User: The target is poly [ADP-ribose] polymerase from Cucujiformia.

Target sequence: MLIQEVSYILPKHWDPMNLNFQQYKLTNLPHYSSEYHRVFDLMNVGIYYNCIQGIYRVQNPTLFSKFRLKMYDFEQKGPYNILSLYHDTARENVISIAKYNFDWRYGERFMFGPGVYFSTSPQLANKHSSKTNGTFRSMFIAEVLTQNVQQVEGNVFLPDYGFDTVQCHNGETFVKYFDGEYFPSYVVDYISL

Starting minibinder: MTEEQEIKLKHLSIIRQNVRNIYNQQNDSNQSMLQILKEWLKEAKKEKDKESAKKYIEHVKLKIEIGKEFMDAADKEFDAIEKEIKK

Predicted complex (target, then binder):
């Protein structure tokens, strides 16, 4: 039986990386690029444009390869979605997330259990962010895989078995519990007013 | 050993360590989740929650085993590449 080759063929638009030295790269997007404007427009919902200090593409071949493996795994089970969702954090957390991905162990959320929390808009992510994150913030725009989503209204520890995702707060929040089901595609450094 | 061989071995070592670091963090996360699930099973009152905890425990145990098998296979490939560089 052929070993199914997991393509870690990197996105065509990534900047070249020196894979001999670089586990990851934060590519500063030029203001004139269409990619900058696309990401800027995503942030322009509820975050004033003059507070944005920089937009970076996260390039991490190992994390992306694991994300692609998980996409393939979901595809074999049936239809699935890739959502662009928001995760606000303190600026000092950016490097850890770019290197190792989001990590449920460092969150302070307990209402929906031991997961990584994503919002459907940057305004909601900013609103739900911890007060200890300060005014210098970084908004991640993540690609998030969902296949079997459980809608909940109250506290849960983990989704019922068979669900990969909890959706809560009237549909405004998605909670993910297992690695490889999200990828930190972009980070936007901004000042939270 | 040639300068070229030494450069290739250094690059291999960095790549190998990066793969190991990501595995270690993901394995640590899975071990932590396993521990939380065992406590949940112990404290659960509803039969539905007990059944979910049992199924998640087996699921996470399998992920830990598969992750270890993957890392062991990757290490064998790194060893083979190292041997080729040293030729």
């Amino acid at each position: 039986m052929l070993i199914q080759e997991v393509s870690y063929i990197l996105p065509k638009h990534w900047d070249p990386m020196n894979l001999n030295f670089q586990q990851y790269k934060l590519t500063n997007l030029p203001h004139y690029s269409s990619e900058y404007h696309r990401v800027f427009d995503l942030m322009n919902v509820g975050i004033y444009y003059n507070c944005i200090q920089g937009i970076y593409r996260v390039q991490n071949p190992t994390l992306f390869s694991k994300f692609r493996l998980k996409m393939y795994d979901f595809e074999q089970k049936g239809p699935y979605n890739i959502l662009s969702l928001y995760h606000d954090t303190a600026r000092e957390n950016v490097i850890s997330i770019a290197k190792y991905n989001f990590d449920w162990r460092y969150g302070e959320r307990f209402m929906f259990g031991p997961g990584v929390y994503f919002s459907t808009s940057p305004q909601l992510a900013n609103k739900h962010s911890s007060k200890t994150n300060g005014t210098f913030r970084s908004m991640f725009i993540a690609e998030v895989l969902t296949q079997n989503v459980q809608q909940v209204e109250g506290n849960v520890f983990l989704p019922d078995y068979g669900f990969d995702t909890v959706q809560c707060h009237n549909g405004e929040t998605f909670v993910k519990y297992f690695d490889g089901e999200y990828f930190p595609s972009y980070v936007v450094d901004y000042i939270s007013l | 050993m040639t300068e070229e061989q030494e450069i290739k071995l250094k690059h291999l070592s960095i790549i190998r360590q990066n793969v190991r670091n990501i595995y270690n963090q993901q394995n640590d996360s899975n071990q932590s989740m396993l521990q939380i699930l065992k406590e949940w099973l112990k404290e659960a009152k509803k039969e539905k929650d007990k059944e979910s905890a049992k199924k998640y425990i087996e699921h996470v145990k399998l992920k830990i085993e598969i992750g270890k098998e993957f890392m062991d296979a990757a290490d064998k490939e790194f060893d083979a590449i190292e041997k080729e560089i040293k030729k």

Every structure and binding outcome here is computed, and nothing has been measured. What does Q26R do to the binder?

Reply: Q26R is predicted to weaken binding greatly. The binder's Q26, on helix 1, lies against target K66 and hydrogen-bonds to it. Arginine would put a positive charge beside that lysine, so repulsion is plausible, but the mutant has no reliable modelled placement in which to check this.

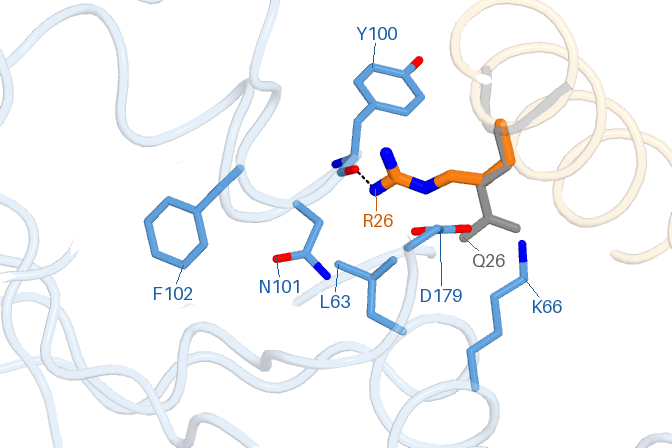
Q26R near target K66, Y100 and D179, with the old side chain gray, the new one orange and target residues blue. These views use one predicted model apiece and draw its polar contacts as dashes; some don't hold up in repeat predictions, and the text doesn't count them.

User: What about Q26A?

Reply: Predicted affinity is essentially unchanged. Alanine gives up the hydrogen bond and only grazes target K66 and D179, which suggests that the bond contributes little here. The starting design remains the baseline.

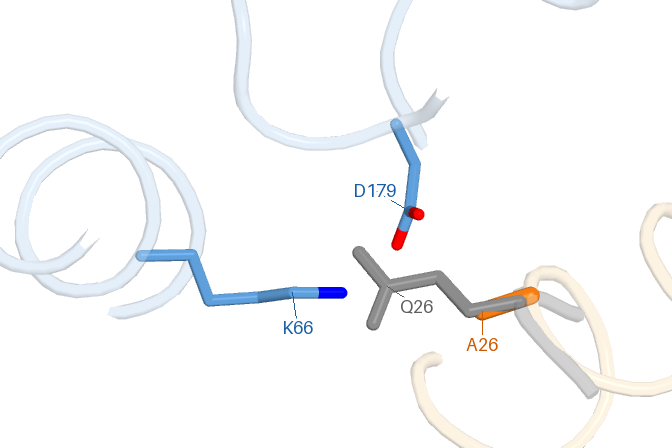
Q26A beside target K66 and D179.

User: How does a mutant with Q25R, L37Y and S52G fare?

Reply: It is disfavored by the calculation. In the baseline, binder Q25 rests on target Y100 and hydrogen-bonds to D103, binder L37 meets target L158, and binder S52, on helix 2, skims target D160 and Y161. The mutant's position on the target is uncertain, so its contacts cannot explain the loss, and no one change can be blamed.

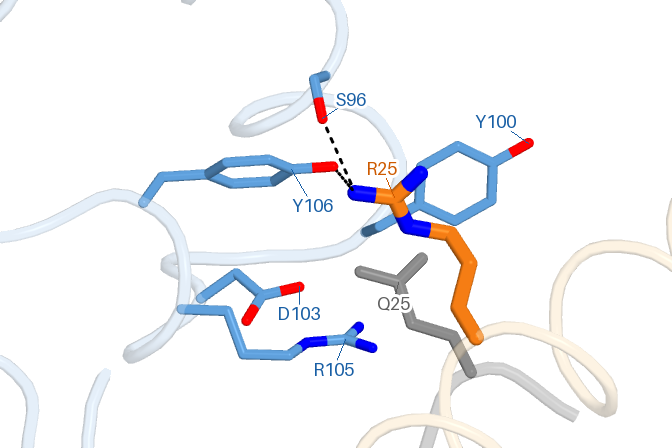
Q25R among target Y100, D103, R105 and Y106.

User: And Q25S on its own?

Reply: Q25S is predicted to boost binding greatly, and this mutant becomes the baseline. The binder shifts on the target: where Q25 met target Y100 and D103, the shorter serine lies against target K66 and hydrogen-bonds to it, while binder Q26 loses its own bond to that lysine.

Along helix 1, I22 moves from target T62 to S65, S29 gains contact with target D179, S32 bonds to target R105, and I14 leaves target F21. The benefit may come from this whole rearrangement as much as from the serine's bond.

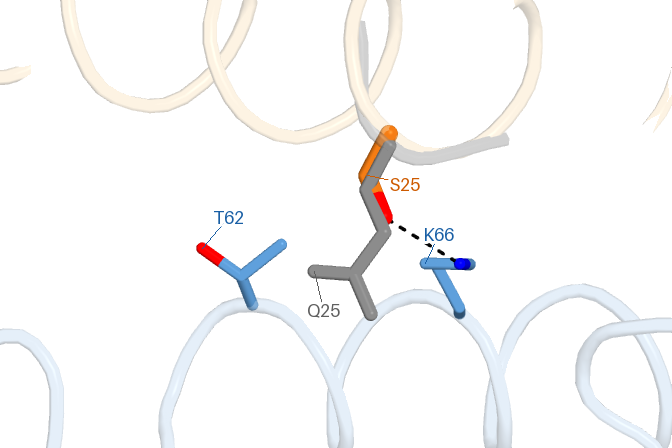
Q25S with target T62 and K66, the old binder superimposed on the new pose.

User: What happens when I22V, M33F and A44T are added?

Reply: Predicted affinity rises, and all three join Q25S in the baseline. Binder position 22, now one carbon smaller, trades target S65 for T62. Binder M33 touched target F178, whereas F33 reaches both L158 and F178, a hydrophobic pair that should suit an aromatic ring. Binder position 44 sits in a loop, without lasting target contact before or after. The two interface changes are the likelier contributors, though neither is isolated.

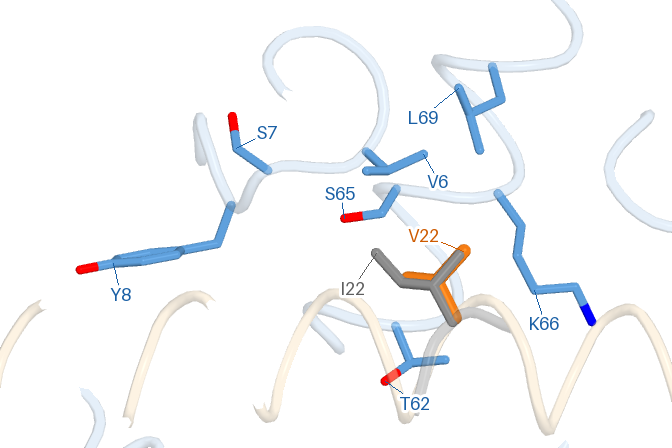
I22V with target V6, T62, S65 and K66.

User: How does V22L compare with that baseline?

Reply: V22L is predicted to diminish binding. Valine sits on target T62, while leucine contacts target S65 and K66 instead. Both are hydrophobic, so shape probably matters: the short, beta-branched valine seems to fit better against this target helix. V22 stays.

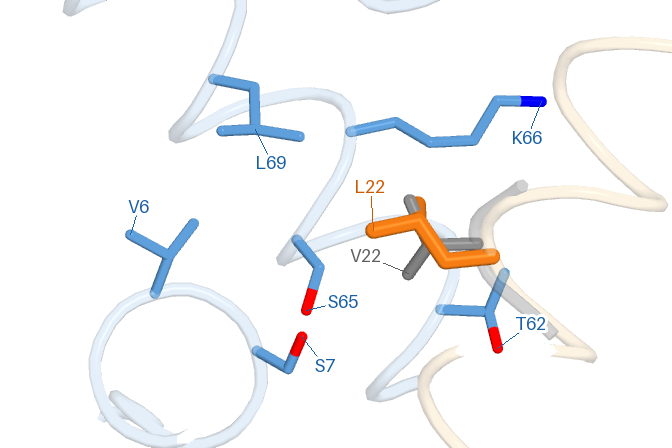
V22L alongside target T62, S65 and K66.

User: What about N21S, Q26V and W40F together?

Reply: The combination is computed to be strongly unfavorable and is dropped. The contacts do not show why. Binder position 21 still brushes target T62, position 26 still lies on target K66, and position 40 still covers target F157 and L158. Binder S52 and Y56 even gain hydrogen bonds to the target backbone, at Y161 and D160 respectively.

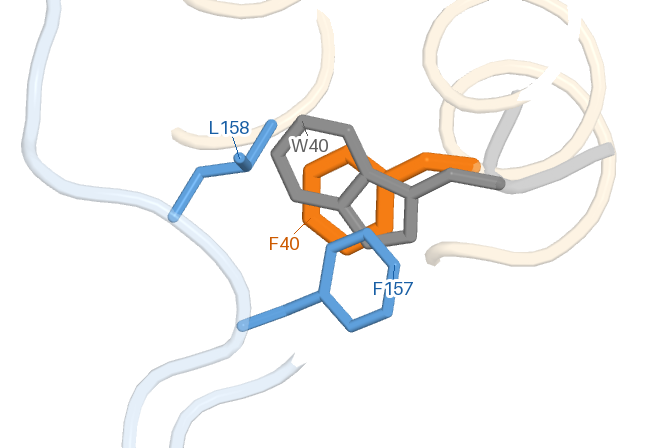
W40F against target F157 and L158.

User: What do S32A, F33L and E77D do?

Reply: Together they are predicted to weaken binding, so the baseline stands. Binder L33 keeps target F178 but loses the L158 contact that phenylalanine made. Binder position 32 is at the fringe of target R105 with either side chain. On helix 2, the shorter D77 loses the faint contact of E77 with target I3. Reduced hydrophobic coverage at 33 could explain the result, despite a new bond from binder Y56 to the backbone of target D160, but the effects are not separated.

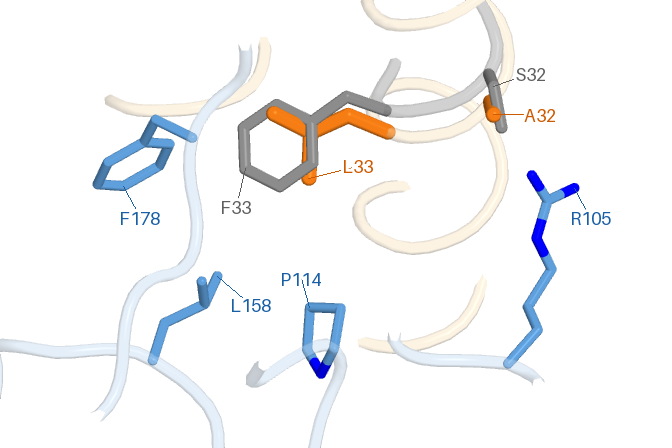
F33L and S32A with target R105, P114, L158 and F178.

User: What is the effect of W40Y?

Reply: It is computed to be roughly neutral, and W40 stays. Tyrosine lies on target F157 and L158 as tryptophan does, so this loop appears to accept either ring. Binder S52 and Y56 gain bonds to the backbone of target Y161 and D160, without a clear net benefit.

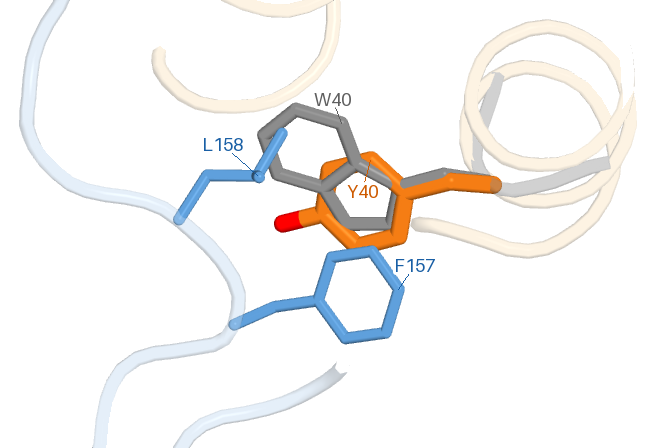
W40Y beside target F157 and L158.

User: And N18H?

Reply: N18H is predicted to strengthen binding and is carried into the baseline. On helix 1, the asparagine touched target Y8. Histidine instead rests against target P61 and hydrogen-bonds to S65, while binder E77 settles against target I3. A compact ring with polar nitrogens plausibly suits this spot because it offers a flat face to the proline and a bonding partner to the serine.

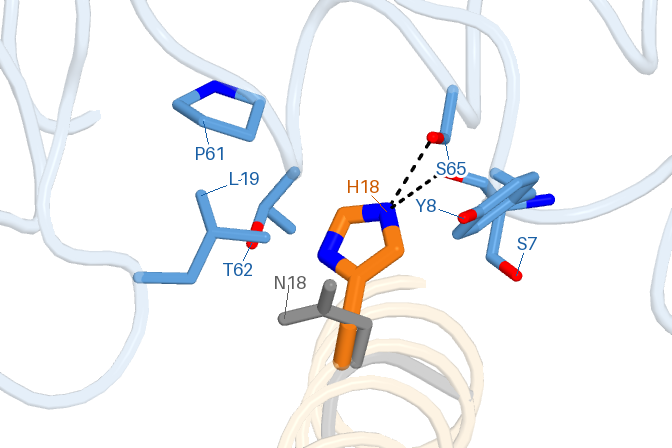
N18H among target Y8, P61, T62 and S65.

User: With H18 in place, what does W40Y do?

Reply: Predicted affinity again holds about level, so W40 is retained. Either ring contacts target F157 and L158. Binder S52 and Y56 gain the same backbone bonds as before, and Y56 also leans on target D160, but binder H59 loses its hydrogen bond to target Y161. These differences may offset one another.

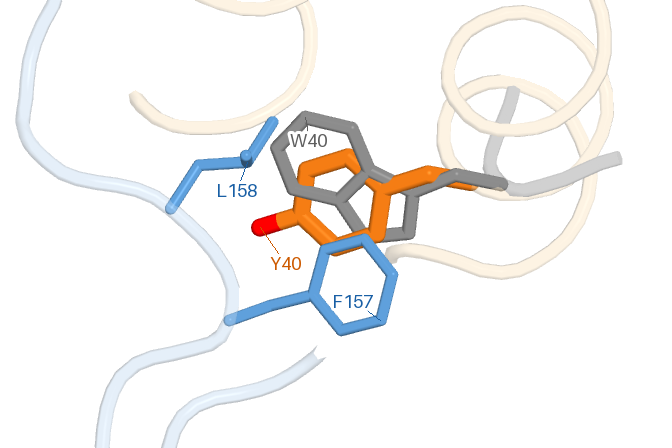
W40Y with target F157 and L158.

User: How about H18Y, F33R and L37F?

Reply: This mutant is heavily disfavored by the calculation and is not kept. Binder Y18 retains the contacts with target P61 and S65, adding V6 and a bond to the P61 backbone. Binder F37 reaches target L158 and F178, where leucine only grazed L158. Binder R33, however, leaves that pair for target W104 and Y177, bonding to the backbone of P114 and Y177.

Elsewhere, binder I15 gains target I3, but binder I14, V22 and E77 lose target L19, V6 and I3 respectively. Putting a charge beside a hydrophobic patch may cost more than the new bonds return, although F33R is not tested alone.

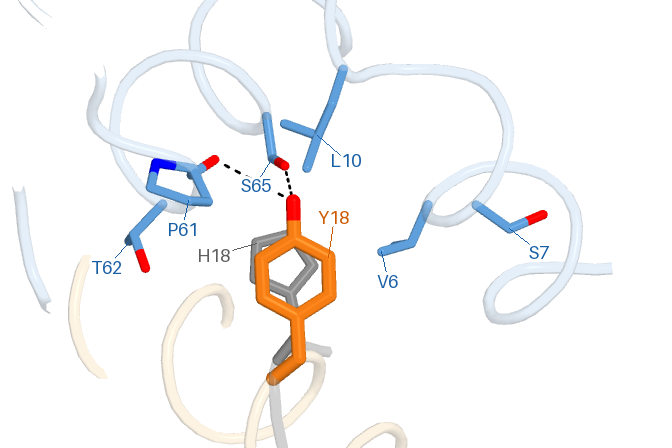
H18Y near target V6, P61 and S65.

User: What comes of V22L, S25Y and F33V?

Reply: Predicted affinity falls sharply, leaving the baseline as it is. There, binder V22 contacts target V6 and T62, S25 bonds to target K66, and F33 covers target L158 and F178. The mutant cannot be placed with confidence, so its contacts are unknown. V22L was already unfavorable alone; crowding by Y25 and the shorter reach of V33 are possible further costs.

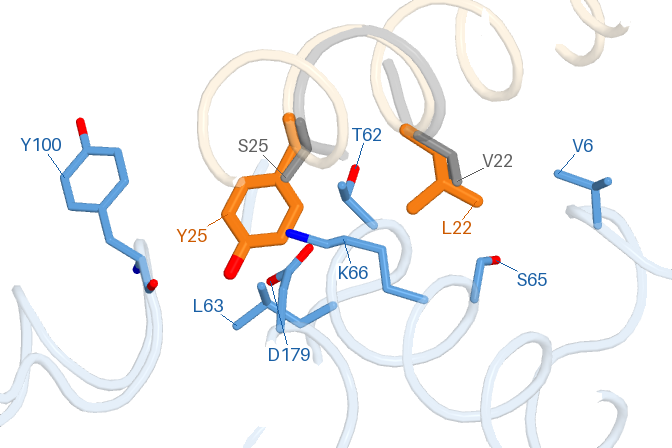
V22L and S25Y near target V6, T62 and K66, with the mutant overlaid on the earlier design's pose.

User: What about V22Y, K63T and F70Y?

Reply: These changes are predicted to diminish binding greatly, and none is adopted. Binder Y22 leaves target V6 and T62 for S65, K66 and L69. On helix 2, K63T removes a positive charge near target K70, which might be expected to help, but threonine makes no stable contact. Binder Y70 loses the hold that F70 had on target L2. Also gone are binder Q26's contact with target K66, H59's bond to target Y161 and E77's contact with target I3. The cost could arise at several sites.

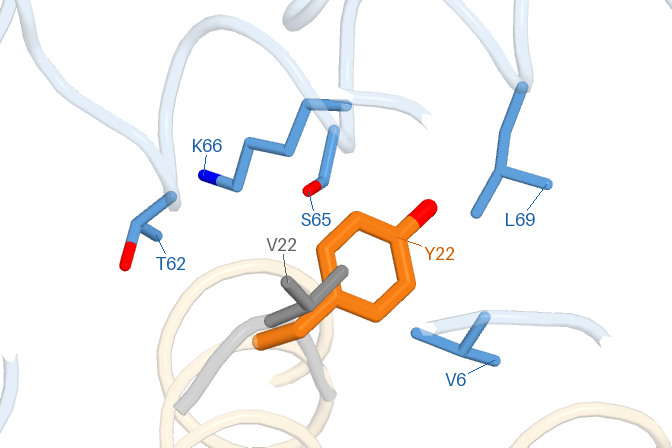
V22Y with target V6, T62, S65, K66 and L69.

User: And V22F alone?

Reply: V22F is computed to be strongly unfavorable, so valine stays. Like tyrosine, phenylalanine exchanges target V6 and T62 for S65, K66 and L69. On helix 2, binder H59 loses both its packing and its bond with target Y161, and E77 parts from target I3. This single change suggests that bulk at 22 is enough to disturb distant parts of the interface.

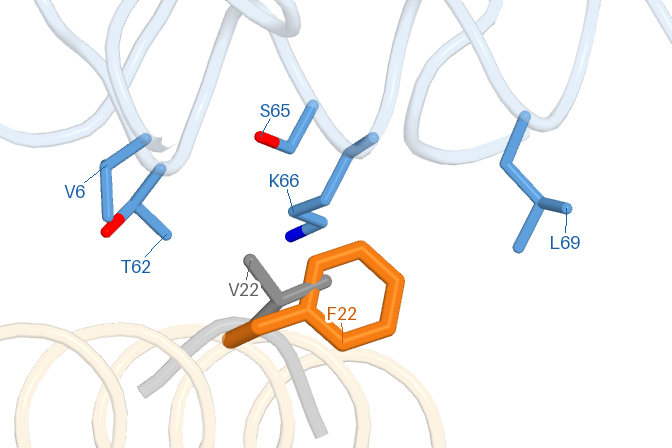
V22F among target V6, T62, S65, K66 and L69.

User: What does S52N do?

Reply: It leaves predicted binding about the same and is not carried forward. The binder's serine scarcely reaches target P159 and Y161, whereas asparagine bonds to the backbone of both and lies against D160. Binder Y56 also gains a bond to the backbone of target D160. Such bonds may simply replace ones these groups would otherwise make with water.

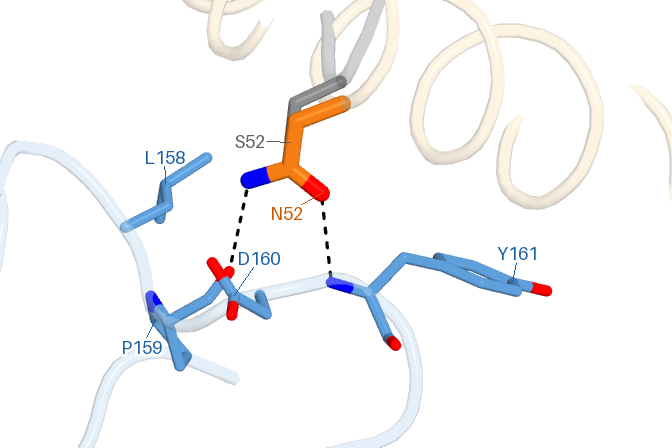
S52N beside target P159, D160 and Y161.

User: Which design comes out best overall?

Reply: The one carrying N18H, I22V, Q25S, M33F and A44T. It is predicted to bind far more strongly than the start, and its interface is modelled with confidence.

Final sequence: MTEEQEIKLKHLSIIRQHVRNVYNSQNDSNQSFLQILKEWLKETKKEKDKESAKKYIEHVKLKIEIGKEFMDAADKEFDAIEKEIKK

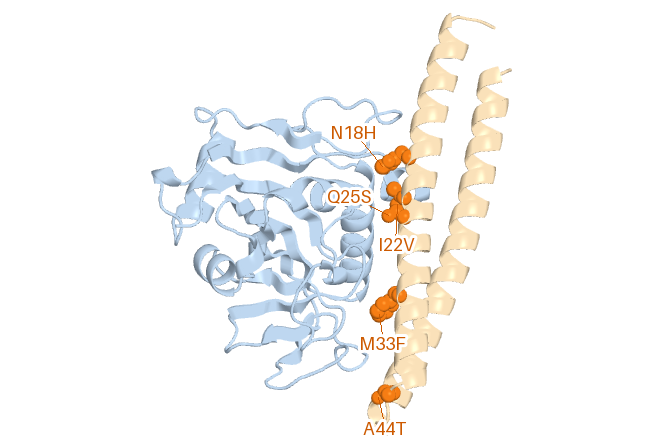
The whole final complex, with the target pale blue, the binder pale orange and side chains that differ from the start as orange spheres.

User: What does this target want from a binder?

Reply: The predictions favor compact side chains on helix 1 facing the target helix from P61 to K66. Histidine at 18 packs and hydrogen-bonds, valine at 22 fits against target V6 and T62, and serine at 25 bonds to target K66. Single changes support each of these choices.

They also favor hydrophobic cover for target F157, L158 and F178, supplied by binder F33, I36, W40 and Y56, with tyrosine about as good at 40. On helix 2, K55, Y56 and H59 gather around target Y161, while F70, E77 and F78 meet target L2 and I3, though their individual importance is untested.

The calculations argue against leucine or an aromatic ring at 22 and, in the starting pose, arginine at 26 beside target K66. Less directly, since the evidence comes from combined changes, they discourage smaller or charged replacements for F33. Extra hydrogen bonds to the backbone of the target's P159 to Y161 loop bring no clear predicted gain.